Client: The chemical problem here is a mixed surface. The binding site puts greasy side chains next to acids, a base and neutral polar groups, so a binder has to bury oily surface without leaving charges unanswered. The target is an AMP-binding enzyme C-terminal domain-containing protein from Paenibacillaceae, and the binder is a nanobody.

Target sequence: MGCFDQDGYLYLLDRNKDMIIVNGANVYCSEVEAALSKHPLIVEIAVIGTPLPVEGEEVTAVVVLAPGSKLTIGQLQAFVQDRIAPHKIPTRMEIVESLARTSVGKIDKAAIRRPFWAGRTRMIN
Starting nanobody: QVQLVESGGGLVQAGDSLRLSCAASGRTSSTITMGWFRQAPGKERERVASIYLVIGYTDYADSVKGRFTISRDNAKRTLYLQMNTLKPEDTAVYYCAARENGRPYYWGQGTQVTVSS

Structure prediction before any mutation:
Amino acid sequence: MGCFDQDGYLYLLDRNKDMIIVNGANVYCSEVEAALSKHPLIVEIAVIGTPLPVEGEEVTAVVVLAPGSKLTIGQLQAFVQDRIAPHKIPTRMEIVESLARTSVGKIDKAAIRRPFWAGRTRMIN
Amino acid sequence: QVQLVESGGGLVQAGDSLRLSCAASGRTSSTITMGWFRQAPGKERERVASIYLVIGYTDYADSVKGRFTISRDNAKRTLYLQMNTLKPEDTAVYYCAARENGRPYYWGQGTQVTVSS
């Protein structure tokens, strides 16, 4: 639940949606995750927003791949291009050995997101 | 390394058209996104247009939609920006940019576009 005044909605509570804003349009991470989870080489996925060098954020797919497999961002984009709208397609991919999890075993997006936003003025989720 | 060289800038009148070119050379096979950015005096650099090379998707800043068109000639490894119906507010140094997955942009040196009223 958030407070609403000029400074009242800073860091009290994030919105109840896991969402990225790309060029003024909303991108729901769960939609992108659902589409990419169908890729046969992707074992686990977390979709997050990460900062662009100049302004704004981009859709980033953080993936764990099947052992011994390789996947390029171009191959990921080609797989998903017919499944979701173009502005929702990840423009960055990070391959990791495992995804951070909470003590109860859920994927911890805040922990995954934090290194990408270090040094920024705002952190979301 | 990717090297980017812009050309086609100049002084034009409001309402005119201008086409910018960006020749890309060096190690270009890893590039997944290219774009045009601009920076007016005293302003921060802003995105003008982007193209995602694998899927061909293009995107534009609201201020230039309907007037500017980004395109690429893959055979020539050249990125273009067609700028129509130019306004004095479009006056800036225009930069070609290229990006590999997760890396900072490579930038050209920029080309000046000046639109007089």
């Amino acid at each position: 639940m958030g407070c609403f005044d000029q400074d009242g909605y800073l860091y009290l509570l994030d919105r109840n949606k896991d969402m990225i804003i790309v060029n003024g349009a909303n991108v729901y991470c769960s939609e992108v995750e659902a589409a990419l989870s169908k890729h046969p080489l992707i074992v686990e996925i977390a979709v997050i927003g990460t900062p662009l060098p100049v302004e704004g954020e981009e859709v980033t797919a953080v993936v764990v791949l099947a052992p011994g497999s390789k996947l390029t961002i171009g191959q990921l984009q080609a797989f998903v291009q017919d499944r979701i709208a173009p502005h929702k397609i990840p423009t960055r991919m990070e391959i990791v050995e495992s995804l951070a999890r909470t003590s109860v075993g859920k994927i911890d997006k805040a922990a995954i997101r934090r290194p990408f936003w270090a040094g920024r003025t705002r952190m979301i989720n | 390394q990717v090297q980017l060289v812009e050309s086609g800038g100049g002084l034009v009148q409001a309402g005119d058209s201008l086409r910018l070119s960006c020749a890309a050379s060096g190690r270009t096979s890893s590039t997944i996104t290219m774009g045009w950015f601009r920076q007016a005096p005293g302003k921060e650099r802003e995105r003008v247009a982007s193209i995602y090379l694998v899927i061909g998707y293009t995107d534009y800043a609201d201020s230039v939609k309907g007037r500017f068109t980004i395109s690429r000639d893959n055979a020539k490894r050249t990125l273009y920006l067609q700028m129509n119906t130019l306004k004095p507010e479009d006056t800036a140094v225009y930069y070609c940019a290229a990006r590999e997955n997760g890396r900072p942009y490579y930038w050209g040196q920029g080309t000046q576009v000046t639109v007089s009223s």

Consultant: Residue numbers simply count along each chain, with no antibody numbering scheme. Structures and outcomes alike are computed, not measured, so experiments might tell a different story.

At the start, the nanobody's I32 and N101 pack on the target's I73, I55 lies on Q77 and Q81, and Y57 covers P86. R47 and D59 hydrogen-bond to N23, while R99 forms a salt bridge with E58. That starting design is the first reference.

Client: The first trial is T31->I, in CDR1. What does T31 do?

Consultant: T31 has no steady contact with the target. With isoleucine there, predicted affinity increases, so the substitution is carried forward. I31 makes no steady contact either. The one gain is elsewhere, where R99 now packs on the target's P53. The contacts don't really explain the improvement.

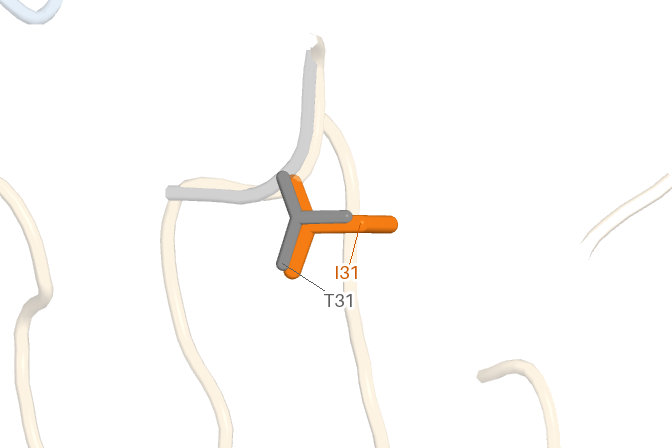
T31->I in close-up, with the old side chain gray and the new one orange; target residues would be blue, but none lies close enough to be drawn. In every panel, a dashed line is a polar contact in that particular model; the text follows the consensus of the predictions, so the two can differ.

Client: Next is T33->I, also in CDR1.

Consultant: T33 starts without a steady target contact. After the change, the nanobody is predicted to bind far more tightly, and I33 joins the reference. The new side chain packs on the target's T91. Nearby, F37 and R47 now pack on E55 and Y52 reaches I89, although I55 gives up I89, Y57 gives up H87 and R99 gives up P53. A likely reason is that isoleucine offers more greasy surface to bury than threonine does.

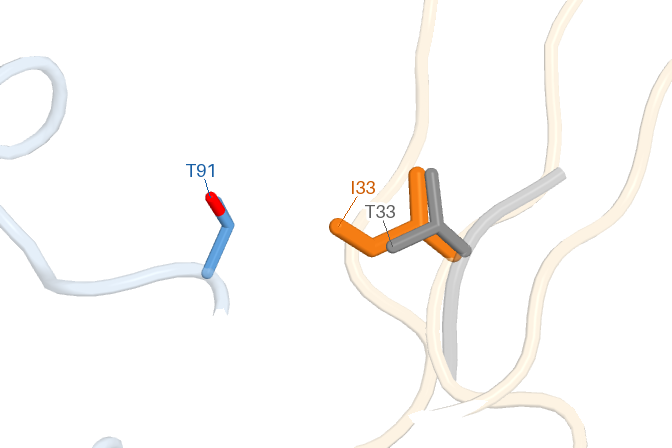
T33->I in close-up, with the target's T91.

Client: Now I55->E, in CDR2. What would glutamate replace?

Consultant: It replaces a greasy side chain that packs on the target's Q77, A78 and Q81. The modelled interface deteriorates severely, and the reference keeps I55. The model finds no trustworthy placement for E55, so there are no new contacts to read. Putting a charge where an oily side chain was buried is a plausible cause.

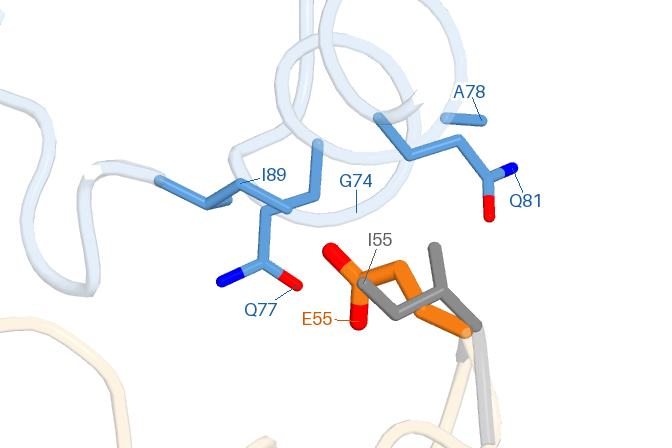
I55->E laid onto the earlier design's pose, with the target's G74, Q77, A78, Q81 and I89.

Client: The next trial is Y57->R, also in CDR2.

Consultant: Y57 packs on the target's P86. With arginine, the nanobody is predicted to bind much more weakly, so Y57 stays. R57 turns to Q81, packing on it and hydrogen-bonding to its backbone. Y52 gains a hydrogen bond to the backbone of P86, but R47 loses its bond to N23. The new polar contacts probably don't make up for the aromatic surface lost from P86.

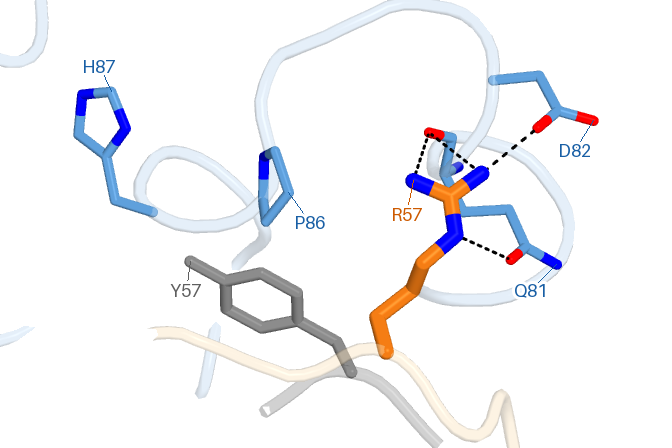
Y57->R in close-up, with the target's Q81, D82, P86 and H87.

Client: Then two substitutions together, S29->D/Y105->R, in CDR1 and CDR3.

Consultant: S29 has no steady target contact. Y105 packs on the target's L52 and E55 and hydrogen-bonds to E55. For the pair, predicted affinity increases, and both changes enter the reference. D29 still touches nothing steadily. R105 keeps its packing on L52, hydrogen-bonds to the backbone of P53 and forms a salt bridge with E55. Arginine's positive charge opposite that acid is a reasonable explanation, but this trial can't separate the two substitutions.

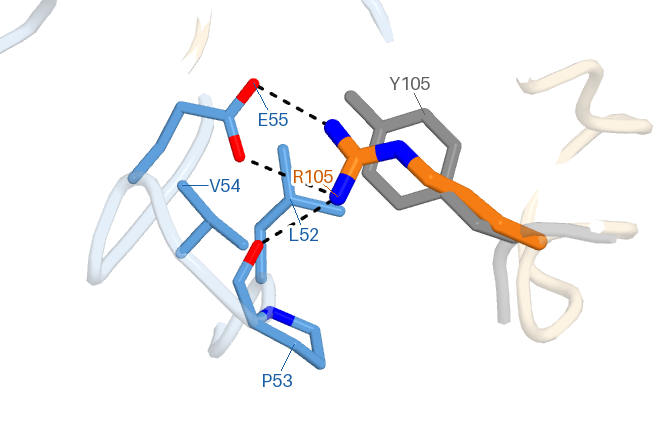
Y105->R in close-up, with the target's L52, P53, V54 and E55.

Client: What about R103->K, in CDR3?

Consultant: R103 has no steady contact with the target. The predicted affinity is essentially unchanged, and the reference keeps R103. K103 makes no steady contact either. Swapping one positive side chain for another away from the interface would be expected to matter little.

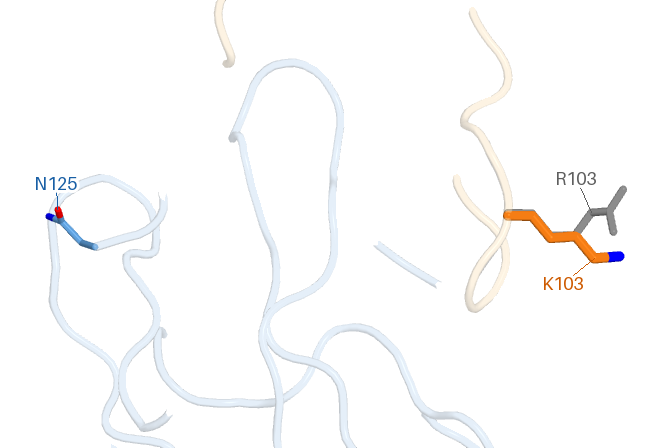
R103->K in close-up, with the target's N125.

Client: Next door is G102->R. What is the glycine doing?

Consultant: G102 makes only marginal contact with the target's R92 and E94. Once arginine takes its place, the modelled interface deteriorates badly, so the glycine stays. R102 has no reliable modelled position. Bulk is the likely problem, since a long side chain now has to fit where there was none.

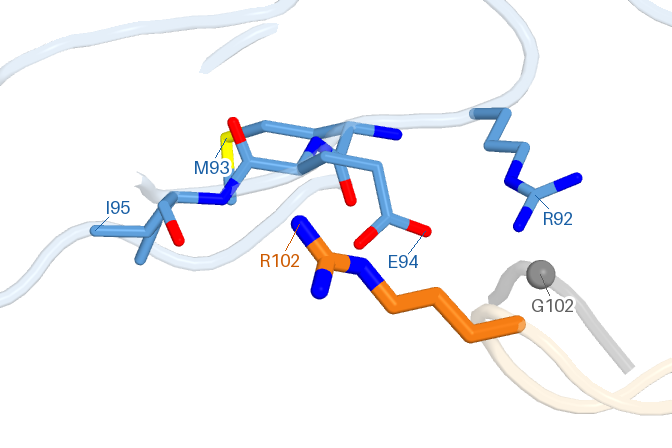
G102->R laid onto the earlier design's pose, with the target's R92, M93, E94 and I95.

Client: Back to position 57, this time with another aromatic: Y57->W.

Consultant: The tyrosine still packs on the target's P86. Tryptophan is predicted to bind far more weakly, and Y57 is kept. Yet W57 also packs on P86, so the listed contacts don't account for the loss. Tryptophan's larger size may be poorly tolerated here.

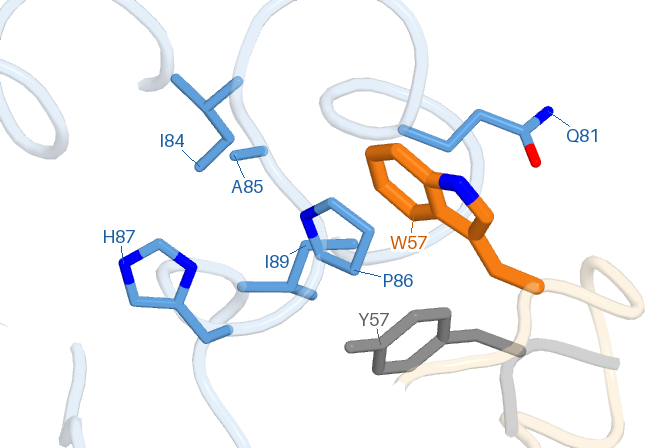
Y57->W in close-up, with the target's Q81, I84, A85, P86, H87 and I89.

Client: Now a CDR3 pair, N101->T/G102->T.

Consultant: N101 packs on the target's I73, and its side chain hydrogen-bonds to the backbone of M93. G102 only grazes R92 and E94. Predicted affinity decreases sharply with the pair, and neither substitution is adopted. Neither threonine can be placed with confidence. Losing the asparagine's contacts and adding bulk at the glycine could each contribute, and the trial doesn't say which matters more.

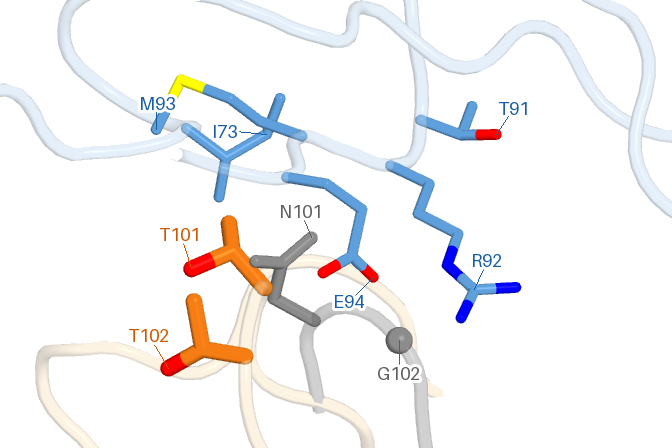
N101->T/G102->T in close-up, with the target's I73, T91, R92, M93 and E94.

Client: Another pair follows: R99->T/G102->D.

Consultant: R99 packs on the target's L52 and holds the salt bridge with E58, while G102 sits lightly against R92 and E94. The modelled interface deteriorates heavily, and the reference is unchanged. No dependable position emerges for T99 or D102. Threonine has no charge with which to answer E58, which probably hurts, but the aspartate may share the blame.

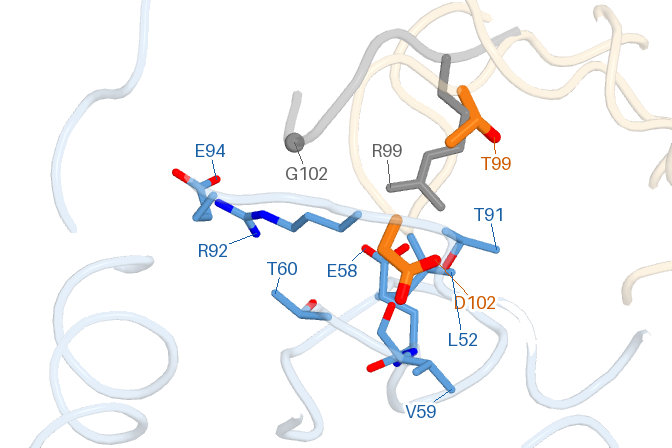
R99->T/G102->D laid onto the earlier design's pose, with the target's L52, E58, V59, T60, T91, R92 and E94.

Client: Position 29 comes up again, as D29->L.

Consultant: D29 has no steady target contact. Changing it to leucine leaves predicted affinity about where it was, and D29 stays in the reference. L29 touches nothing steadily either. Since a charged and a greasy residue come out alike here, R105 may well have contributed most of the earlier pair's gain, though S29->D was never tried alone.

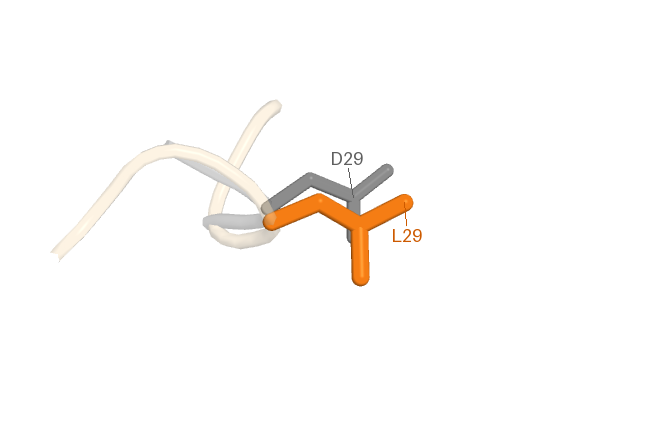
D29->L in close-up, with no target residue near enough to be drawn.

Client: I55->L looks like a gentle change. What comes of it?

Consultant: I55 packs on the target's Q77, A78 and Q81, and leucine is just as greasy and the same size. Even so, the variant is predicted to bind far more weakly, and isoleucine remains. The model gives L55 no confident placement. Greasiness alone is evidently not enough in these predictions; the side chain's shape may matter too.

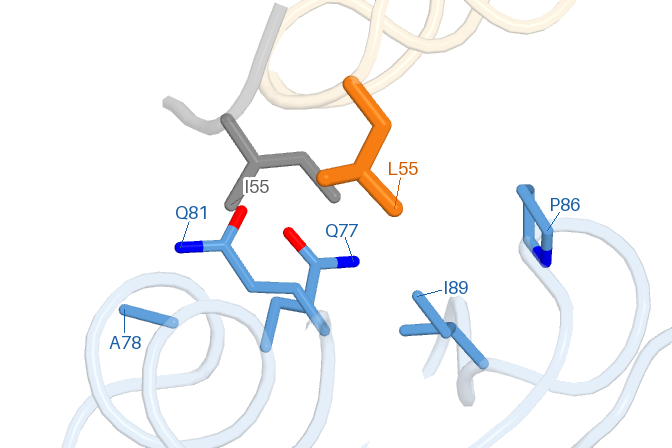
I55->L in close-up, with the target's Q77, A78, Q81, P86 and I89.

Client: And I55->P/R105->N?

Consultant: This pair alters the I55 packing on Q77, A78 and Q81, together with R105's packing on L52, its hydrogen bond to the backbone of P53 and its salt bridge with E55. Predicted affinity falls steeply, and both original residues stay. Neither replacement settles into a credible position. Asparagine is neutral, so it can't replace the charge pairing with E55, but the damage can't be divided between the two changes.

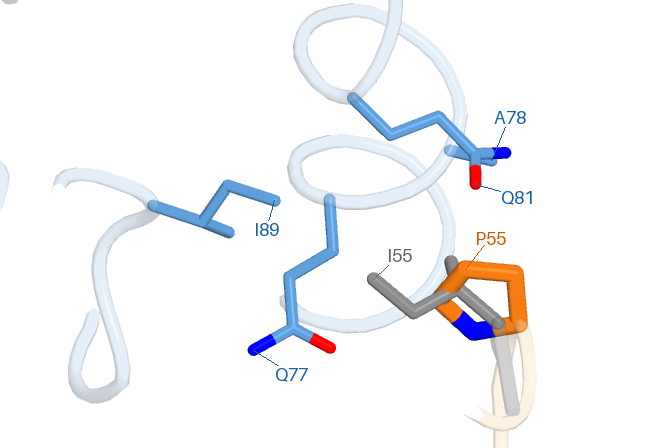
I55->P laid onto the earlier design's pose, with the target's Q77, A78, Q81 and I89.

Client: Next, R99->H on its own.

Consultant: R99 packs on the target's L52 and pairs with E58. With histidine, the modelled interface deteriorates drastically, so R99 is retained. H99 has no pose worth interpreting. Histidine is smaller and usually carries much less positive charge, which would weaken its answer to E58.

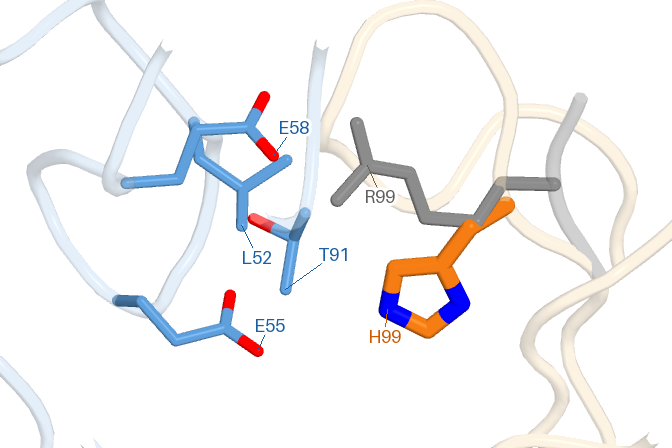
R99->H laid onto the earlier design's pose, with the target's L52, E55, E58 and T91.

Client: And D59->E, in CDR2, which keeps the charge?

Consultant: D59 hydrogen-bonds to the target's N23. Glutamate is predicted to bind more weakly, a clear loss though not among the most severe, and D59 stays. E59 has only faint contact with N23 and H87. The charge is the same, so the extra length is the likelier culprit.

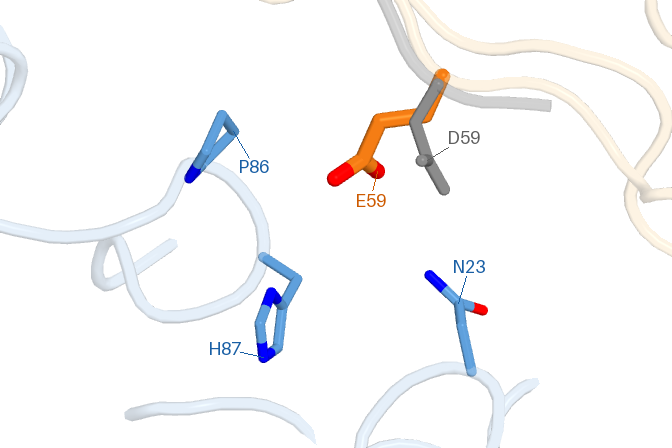
D59->E in close-up, with the target's N23, P86 and H87.

Client: Which design stands as the overall best?

Consultant: The reference carrying S29->D, T31->I, T33->I and Y105->R, which is predicted to bind far more tightly than the starting nanobody.

Final nanobody: QVQLVESGGGLVQAGDSLRLSCAASGRTDSIIIMGWFRQAPGKERERVASIYLVIGYTDYADSVKGRFTISRDNAKRTLYLQMNTLKPEDTAVYYCAARENGRPRYWGQGTQVTVSS

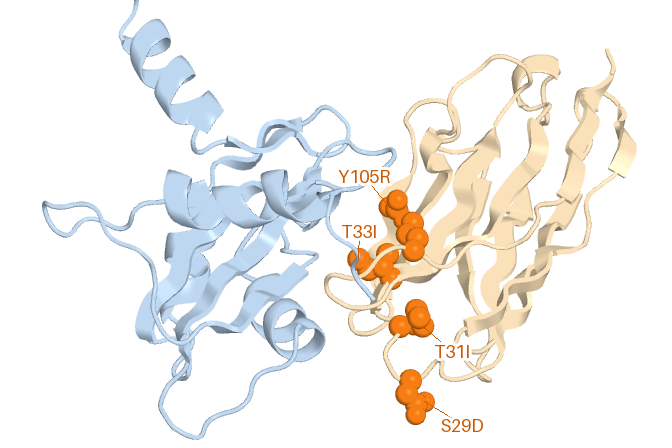
The whole final complex, with the target pale blue, the binder pale orange and the side chains that differ from the start shown as orange spheres.

Client: So what does this target want from a binder?

Consultant: The predictions favor greasy side chains at two binder positions: isoleucine at 33, against the target's T91, and isoleucine at 55, against Q77, A78 and Q81. Position 55 is exacting, since even leucine fares badly. Position 57 favors tyrosine on P86; arginine and the larger tryptophan both lose heavily.

Charge matters at the target's acids. Arginine at 99 answers E58, and histidine is a poor substitute. Arginine at 105 answers E55 and probably helps, though it was only tested alongside other changes. At 59, aspartate suits N23 better than the longer glutamate.

N101 is worth keeping for its contacts with I73 and M93, but its only test was in a pair. Glycine is the safe choice at 102: arginine alone is costly there, and the pairs containing threonine or aspartate also fail to help. Positions 29 and 103 look tolerant of the changes tried. Isoleucine at 31 is favored for reasons the contacts don't reveal.

What to avoid, then, is a charge or a reshaped side chain at 55, added bulk at 57 or 102, and the loss of positive charge at 99.